Mutating a minibinder against a nitrite reductase from a Chromatiales bacterium

Target, possibly one domain of the nitrite reductase: MAKILIANRLTDGLVVFYAVDGNWVESIATGQMTFDDAAADRLLAAGLADEHSNRVIDPRLIDVTKTAGKLIPAVLREAIRAHGPTIAVDRTL

Starting binder, 86 residues: DEEFEDEDEVYEEMQKDKDALEKILKSISSSSSDSERKLKEARKIARKASRLFNDFFQYNASSDARKLFKEILKILQEILKKLKKQ

Predicted starting complex, target first:
Amino acid sequence: MAKILIANRLTDGLVVFYAVDGNWVESIATGQMTFDDAAADRLLAAGLADEHSNRVIDPRLIDVTKTAGKLIPAVLREAIRAHGPTIAVDRTL
Amino acid sequence: DEEFEDEDEVYEEMQKDKDALEKILKSISSSSSDSERKLKEARKIARKASRLFNDFFQYNASSDARKLFKEILKILQEILKKLKKQ
């Protein structure tokens, strides 16, 4: 299962995703995907360094799948299955 | 155990997190001792508040919950500034 790095931006509290260029962006579509444990560990280490530098808080890896060409958190997909489309799918895909 | 059954309980827990951060901020006002311990504690509290907000309010957040989370982060930023952790 692919993983991406998510956090909350310290300055405004928004959910942000760690992009391939090392920036934190508000779109999940730009999240840097990792497919093995070593790459995921390096991604998390970069996030923890950015927390230490006070850019973000609570960096963490989340599992994602590609569905219809869109990146969807595995937890979001399970929530949709259990409760229907109560999450902003049209805007987040 | 931190199982919460409704948003009011989660909001009250976040208010306690804000109060705890305010106490840490006040404790560093004159001559900072234990800066590393206080920074570690402040980040732990802020991470907890971030998880509560994201788990319970991200998709259905009231303006009050979002405002409280922003206040928590503002207090954390003041703590970081006073401890010179840029």
């Amino acid at each position: 299962m692919a993983k991406i790095l998510i956090a909350n931006r310290l300055t405004d509290g928004l959910v942000v995703f760690y992009a391939v260029d090392g920036n934190w962006v508000e779109s999940i579509a730009t999240g840097q995907m990792t497919f093995d444990d070593a790459a995921a560990d390096r991604l998390l280490a970069a996030g923890l360094a950015d927390e230490h530098s006070n850019r973000v808080i609570d960096p963490r890896l989340i599992d994602v799948t590609k569905t219809a060409g869109k990146l969807i958190p595995a937890v979001l997909r399970e929530a949709i299955r259990a409760h229907g489309p109560t999450i902003a799918v049209d805007r987040t895909l | 155990d931190e199982e919460f059954e409704d948003e009011d309980e989660v909001y009250e827990e976040m208010q306690k997190d804000k109060d705890a951060l305010e106490k840490i901020l006040k404790s560093i006002s004159s001559s900072s001792s234990d800066s590393e311990r206080k920074l570690k504690e402040a980040r732990k509290i802020a991470r907890k508040a971030s998880r509560l907000f994201n788990d319970f309010f991200q998709y259905n957040a009231s303006s009050d919950a979002r405002k409280l989370f922003k206040e928590i982060l503002k207090i954390l930023q003041e703590i970081l500034k006073k401890l010179k952790k840029q």

The site includes the target's strand residues Asn8, Arg9, Gly13, Leu14, Val15 and Arg60, loop residues such as Leu10, Asp12, Asn54, Ile57 and Asp58, and helical Glu51 and His52. The binder faces it mainly with helices 2 and 3. All structures and outcomes here are computed, not measured. Each variant is built on and compared with the best design so far, called the reference.

1. Binder Ser50, in helix 2, hydrogen-bonds to target Asn8, while loop residue Tyr59 has no steady contact. Following Ser50Gln and Tyr59Phe, the complex is predicted to be far less stable. No reliable pose emerges. Glutamine may be too long for serine's place, though the two mutations can't be separated.

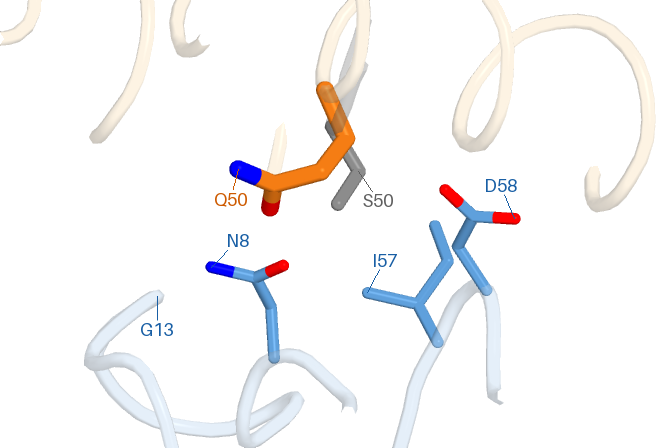
Ser50Gln near target Asn8 and Asp58, with the old side chain gray, the new one orange and target residues blue. Only one of the repeated predictions is pictured each time, with dashes for its possible hydrogen bonds; the discussion ignores those that don't recur across predictions.

2. Let's talk about Asn54Thr and Leu73Ser. Binder Asn54 (helix 2) hydrogen-bonds to target Asn8, and Leu73 (helix 3) packs against target Leu10. The pair hurts predicted binding. The binder shifts, Thr54 only grazes the target, and Ala46 and Arg47 leave target Ile57. Ser73 hydrogen-bonds to Leu10's backbone, apparently too little compensation.

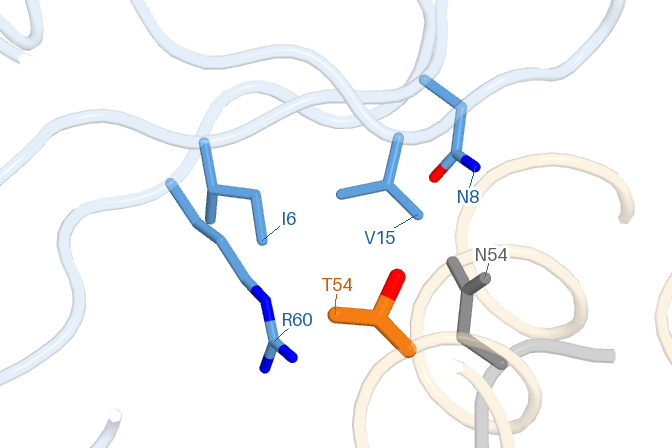
Asn54Thr with target Ile6, Asn8, Val15 and Arg60.

3. Binder Arg47 (helix 2) forms a salt bridge with target Glu51 and lies against Ile57 and Asp58; binder Phe69 (helix 3) covers target Asn8 and Gly13. After Arg47His and Phe69Glu, the binder is expected to bind much more loosely. Its placement becomes uncertain. Histidine lacks arginine's reach and dependable charge, and glutamate probably substitutes poorly for a packed ring.

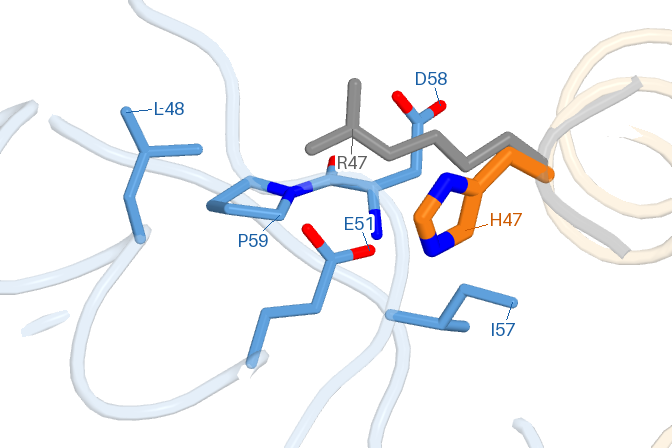
Arg47His, overlaid on the reference pose, near target Glu51, Ile57 and Asp58.

4. Ser35Asn and Asp55Lys in helix 2, Asn60Ser in a loop and Arg66Tyr in helix 3 all replace binder residues without steady contacts. Here's the takeaway: predicted binding improves, and this becomes the reference. Tyr66 hydrogen-bonds to target Asp12's backbone. The pose shifts, with binder Ser50 gaining a hydrogen bond to target Asp58, while Arg51 loses that salt bridge but escapes the like charge of target Arg60. Tyr66, the only new residue in steady contact, is a plausible but unproven contributor.

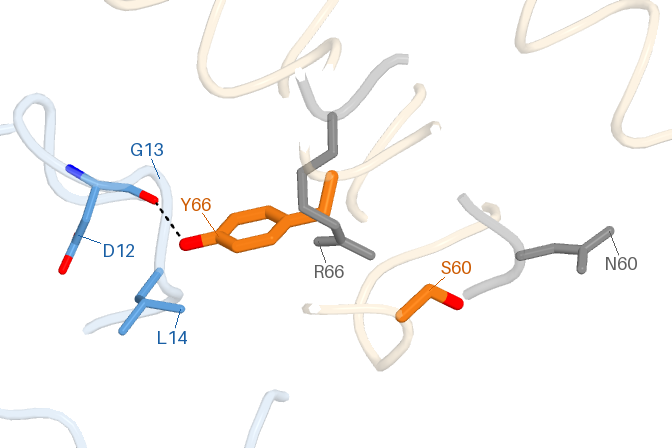
Arg66Tyr and Asn60Ser with target Asp12, Gly13 and Leu14.

5. Binder Leu76 and Gln77, in helix 3, both touch target Leu10, and Gln77 hydrogen-bonds to its backbone. Following Leu76Phe and Gln77Leu, the modelled complex is more stable, and both carry forward. Each new residue packs against Leu10, suggesting that nonpolar cover outweighs the lost hydrogen bond. Binder Lys70 also meets target Asp12, binder Asn54 hydrogen-bonds to target Arg60, and binder Arg43 moves its packing from target His52 to Glu51.

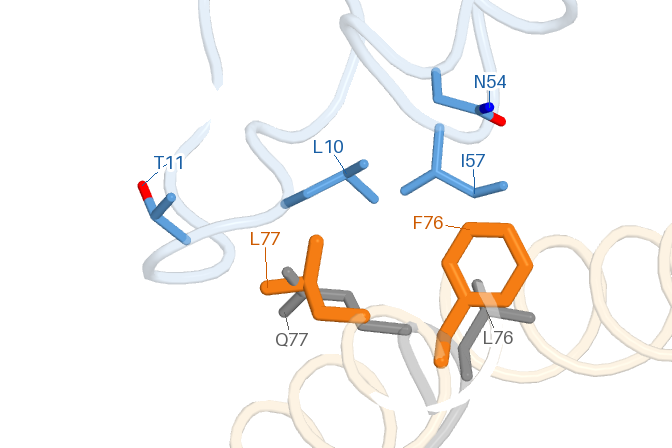
Gln77Leu and Leu76Phe around target Leu10, Thr11 and Ile57.

6. Consider Asn54Phe and Ala61Tyr. Binder Asn54 now hydrogen-bonds to target Asn8 and Arg60, while loop residue Ala61 has no steady partner. These mutations hurt computed binding. In a shifted pose, Phe54 rests on target Ile6 and Arg60, and Tyr61 contacts target Leu14, which Tyr66 leaves. Binder Arg43 loses its bond to target His52's backbone. The added packing seemingly can't replace the hydrogen bonds.

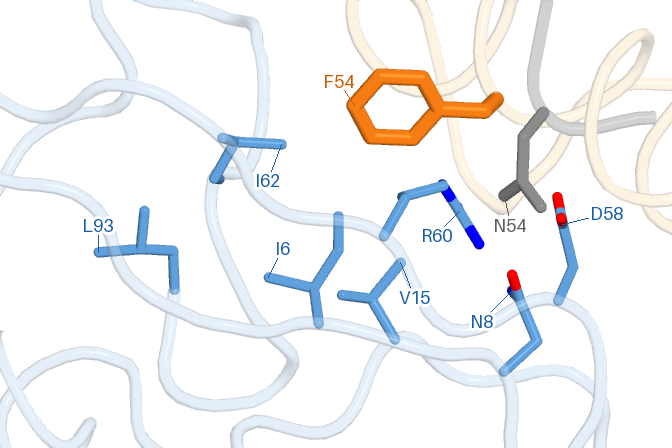
Asn54Phe with target Ile6, Asn8 and Arg60.

7. Binder Ala46 (helix 2) sits against target Ile57, Tyr59 currently against target Leu76 and Ile87, and Leu73 and Leu77 against target Leu10. After Ala46Glu, Tyr59Phe, Leu73Phe and Leu77Trp, predicted binding is much looser. No dependable arrangement is found. A charge beside Ile57 or crowding around Leu10 could be responsible.

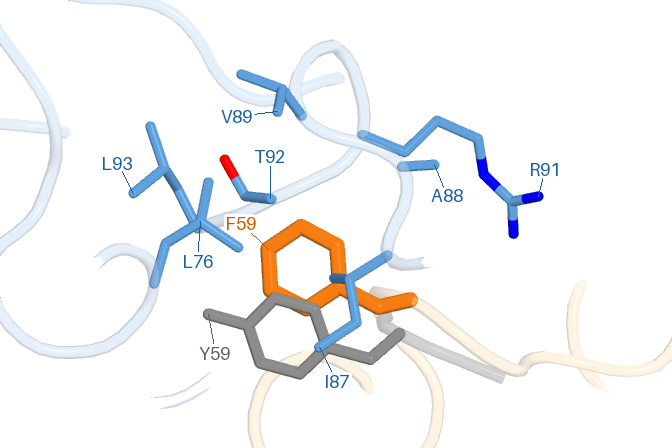
Tyr59Phe, overlaid on the reference pose, near target Leu76, Ile87 and Val89.

8. Ala46Trp and Arg51Tyr change two binder residues in helix 2, one packed against target Ile57 and one just brushing target Asp58. The takeaway: predicted binding deteriorates sharply. The binder has no settled position. Tryptophan may not fit alanine's space, and tyrosine removes a positive charge near Asp58.

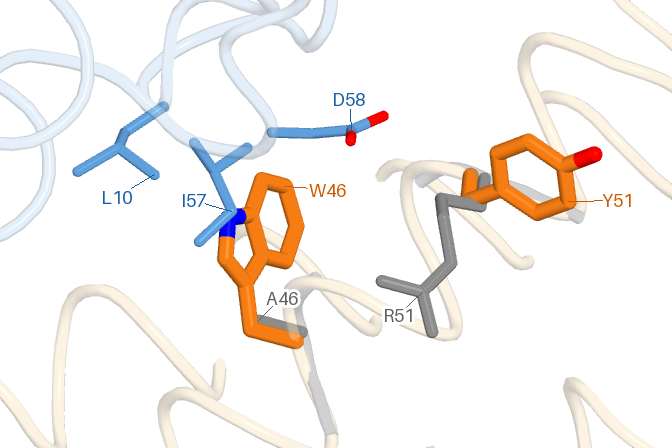
Arg51Tyr and Ala46Trp, overlaid on the reference pose, with target Leu10, Ile57 and Asp58.

9. Along binder helix 3, Lys70 touches target Asp12, Leu73 and Leu77 touch target Leu10, and Leu80 touches target Asn54. Following Lys70Asp, Leu73Ser, Leu77Lys and Leu80Phe, the complex is predicted to be much less stable. No trustworthy pose results. Likely culprits are the loss of nonpolar cover on Leu10 and a negative charge beside Asp12.

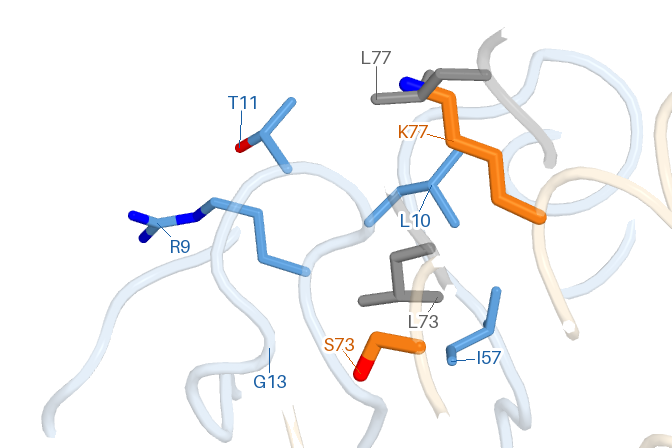
Leu73Ser and Leu77Lys near target Leu10, Thr11 and Ile57.

10. Let's look at Arg47Lys and Ser50Leu. Binder Arg47 bridges to target Glu51, and Ser50 hydrogen-bonds to target Asn8 and Asp58. The pair badly hurts predicted binding. The docking is left unresolved. Lysine keeps the charge, but leucine can make neither of serine's side-chain hydrogen bonds and, like glutamine earlier, may be too large.

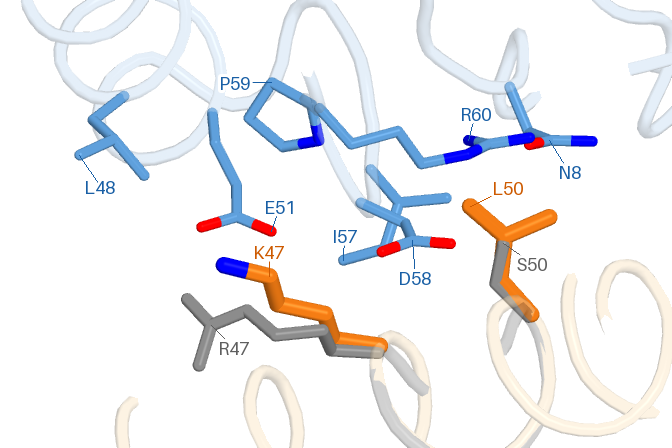
Ser50Leu and Arg47Lys, overlaid on the reference pose, near target Asn8, Glu51 and Asp58.

11. Binder Leu39 and Lys40, in helix 2, have no steady target contacts. After Leu39Glu and Lys40Glu, the binder is expected to bind tighter, making this the reference. Glu39 hydrogen-bonds to target Asn54, and Glu40 skims target His52. Binder Arg43 gains a bond to target Glu51's backbone and packs against His52 again. The gain plausibly comes from extending this polar network.

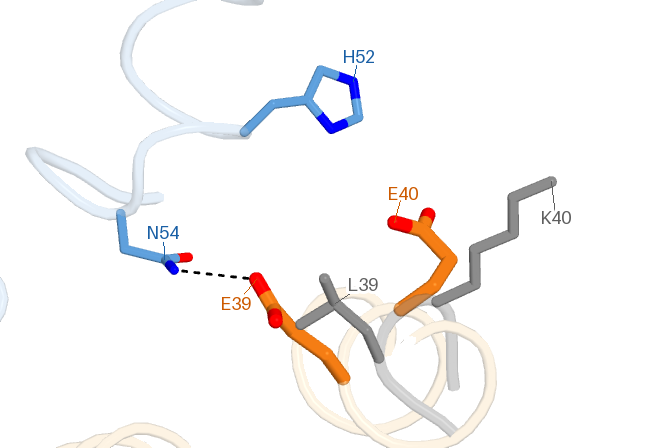
Leu39Glu and Lys40Glu with target His52 and Asn54.

12. Ala46Leu and Phe69Leu alter the binder's contacts with target Ile57 and with target Asn8 and Gly13, respectively. Here's the takeaway: computed binding deteriorates greatly. Leu46 still touches Ile57, but Leu69 hardly reaches Gly13. Binder Arg47 leaves Ile57 and Ser50 leaves target Asp58, although Arg51 now packs there. Glycine has no side chain, so a broad, flat ring may cover it better than leucine can.

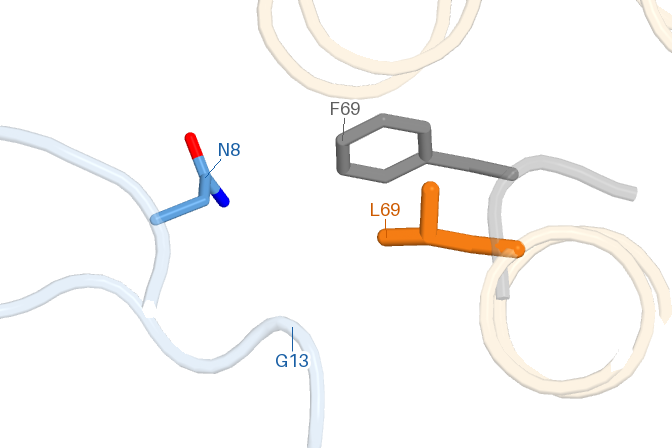
Phe69Leu beside target Asn8 and Gly13.

13. Binder Gln58, in a loop, has no steady contact at this stage, while Phe69 still covers target Asn8 and Gly13. Following Gln58Ser and Phe69Leu, the modelled complex is far less stable. The binder shifts, Ser58 meets target Ile80, Leu69 makes only glancing contact, and Ser50 loses its hydrogen bond to target Asp58. Two large losses sharing Phe69Leu suggest that the ring matters.

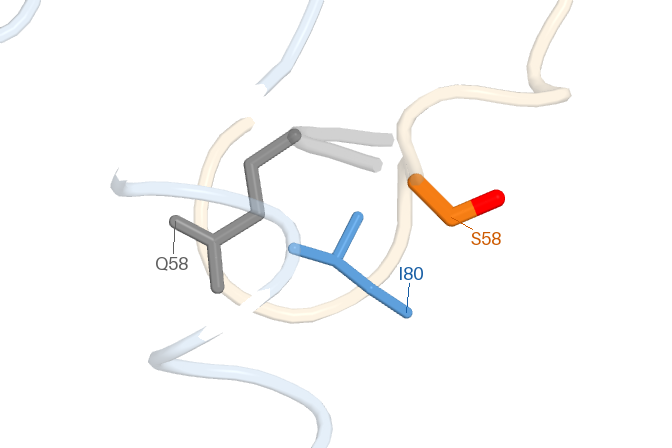
Gln58Ser near target Ile80, with the old binder overlaid on the new pose.

14. Let's talk about Asn54Val, Tyr66His, Leu73Gln and Leu80Phe. Binder Asn54 hydrogen-bonds to target Asn8, Tyr66 engages target Asp12 and Leu14, Leu73 touches target Leu10, and Leu80 touches target Asn54. Together the mutations severely hurt predicted binding. No convincing pose remains. Disturbing both helices at once probably costs too much, and no single cause stands out.

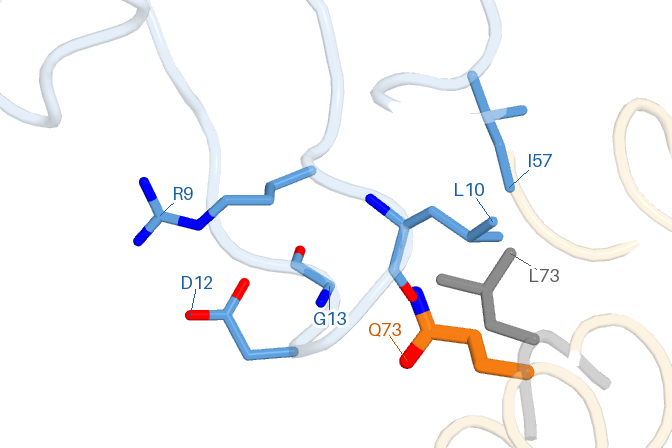
Leu73Gln near target Arg9, Leu10 and Gly13.

15. Binder Glu12, in helix 1, has no steady contact, and Tyr59 now only grazes target Val89. After Glu12Asn and Tyr59Pro, predicted binding is about as before, so the reference stays. Pro59 meets target Leu14 in a shifted pose, while Phe69 leaves target Asn8. These changes may offset each other, and tyrosine seems dispensable at binder position 59.

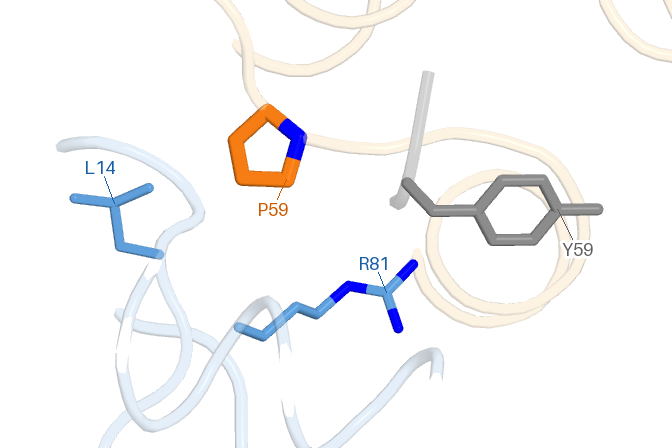
Tyr59Pro near target Leu14 and Arg81, with the old binder overlaid on the new pose.

16. Ile28Val, in a loop, and Phe53Tyr, in helix 2, replace binder residues without steady target contacts. The takeaway: predicted binding holds roughly steady, and neither is kept. The new residues find no partners either, so these conservative swaps probably leave the interface alone.

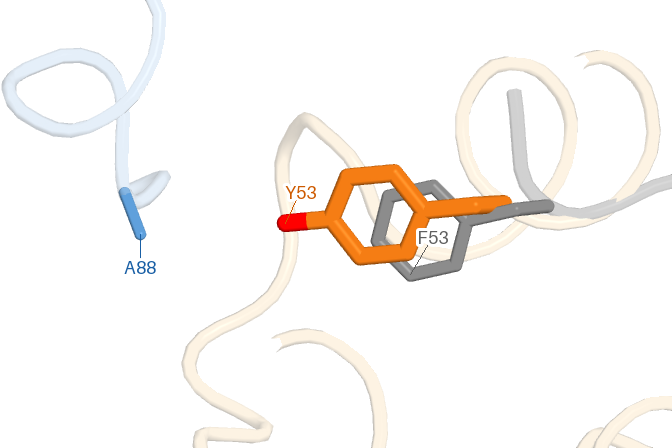
Phe53Tyr with target Ala88.

17. Binder Arg47 engages target Glu51, Ile57 and Asp58, and Leu73 packs against target Leu10. Following Arg47Lys and Leu73Met, the complex is predicted to be far less stable. Yet both replacements keep those contacts. Binder Ala46 leaves target Ile57 and Arg43 stops packing on His52, while Phe76 gains target Ile57 and Leu77 gains Thr11. The contacts don't explain so large a drop.

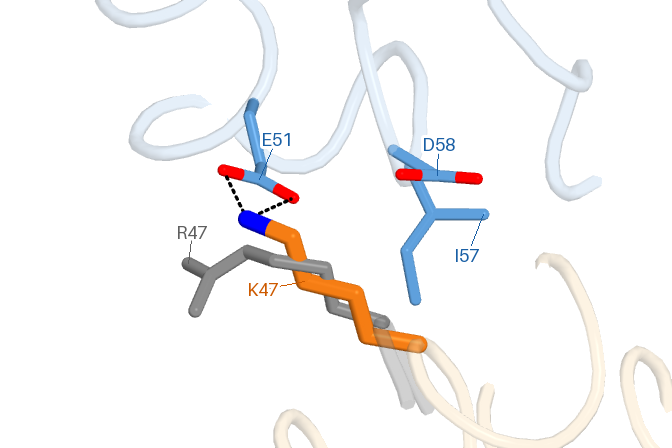
Arg47Lys with target Glu51, Ile57 and Asp58.

18. Consider Gln58Met and Tyr59Ala in the binder's loop, where Gln58 has no steady partner and Tyr59 brushes target Val89. The pair hurts predicted binding. Neither new residue holds a contact, though binder Ala61 gains one with target Thr86. The contacts offer no clear explanation.

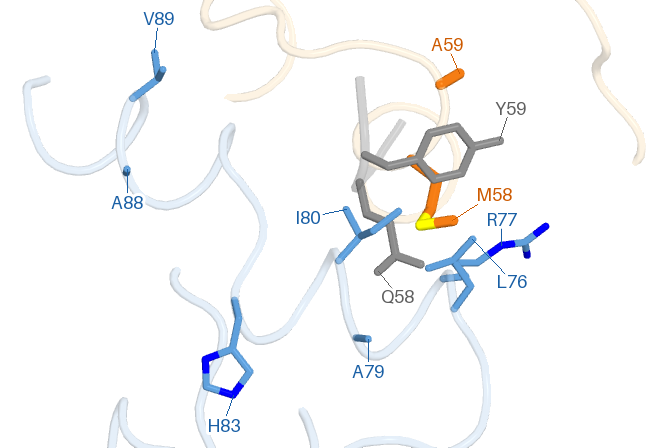
Gln58Met and Tyr59Ala near target Leu76, Ile80 and Val89.

The best design is variant 11, which combines Ser35Asn, Asp55Lys, Asn60Ser and Arg66Tyr with Leu76Phe, Gln77Leu, Leu39Glu and Lys40Glu. It is predicted to bind far better than the start, with a confidently modelled interface.

Final binder: DEEFEDEDEVYEEMQKDKDALEKILKSISSSSSDNERKEEEARKIARKASRLFNKFFQYSASSDAYKLFKEILKIFLEILKKLKKQ

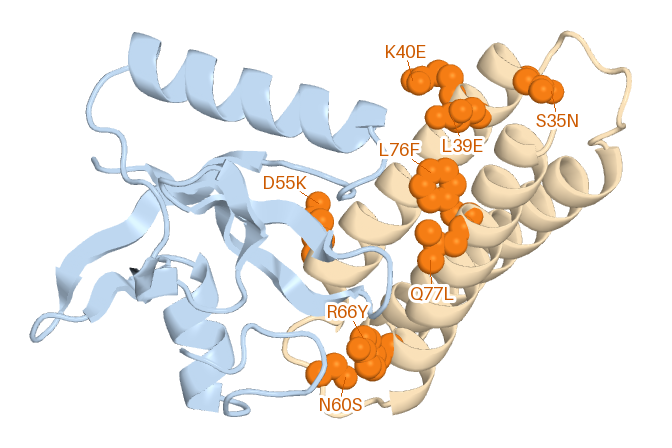
The final complex, with the target pale blue, the binder pale orange and side chains that differ from the start as orange spheres.

So what does this target want? Every variant changes several residues, so individual preferences are inferences. On binder helix 3, the predictions favor nonpolar cover: Leu73, Phe76 and Leu77 around target Leu10, Phe69 over target Asn8 and Gly13, and Leu80 against target Asn54. Binder Tyr66 adds a backbone hydrogen bond to target Asp12 and packing on Leu14, with binder Lys70 also against Asp12.

On helix 2, they favor mostly polar partners. Binder Glu39 and Arg43 hydrogen-bond to target Asn54, and Arg43 also holds the backbone of target Glu51 and His52. Binder Arg47 and Arg51 form salt bridges with target Glu51 and Asp58, respectively. Compact binder residues complete the face: Ala46 against target Ile57, Ser50 bonding to target Asn8 and Asp58, and Asn54 bonding to Asn8.

The predictions argue against enlarging binder positions 46 or 50, removing the amide at 54 or the ring at 69, and replacing Arg47 or Leu73, even with similar side chains.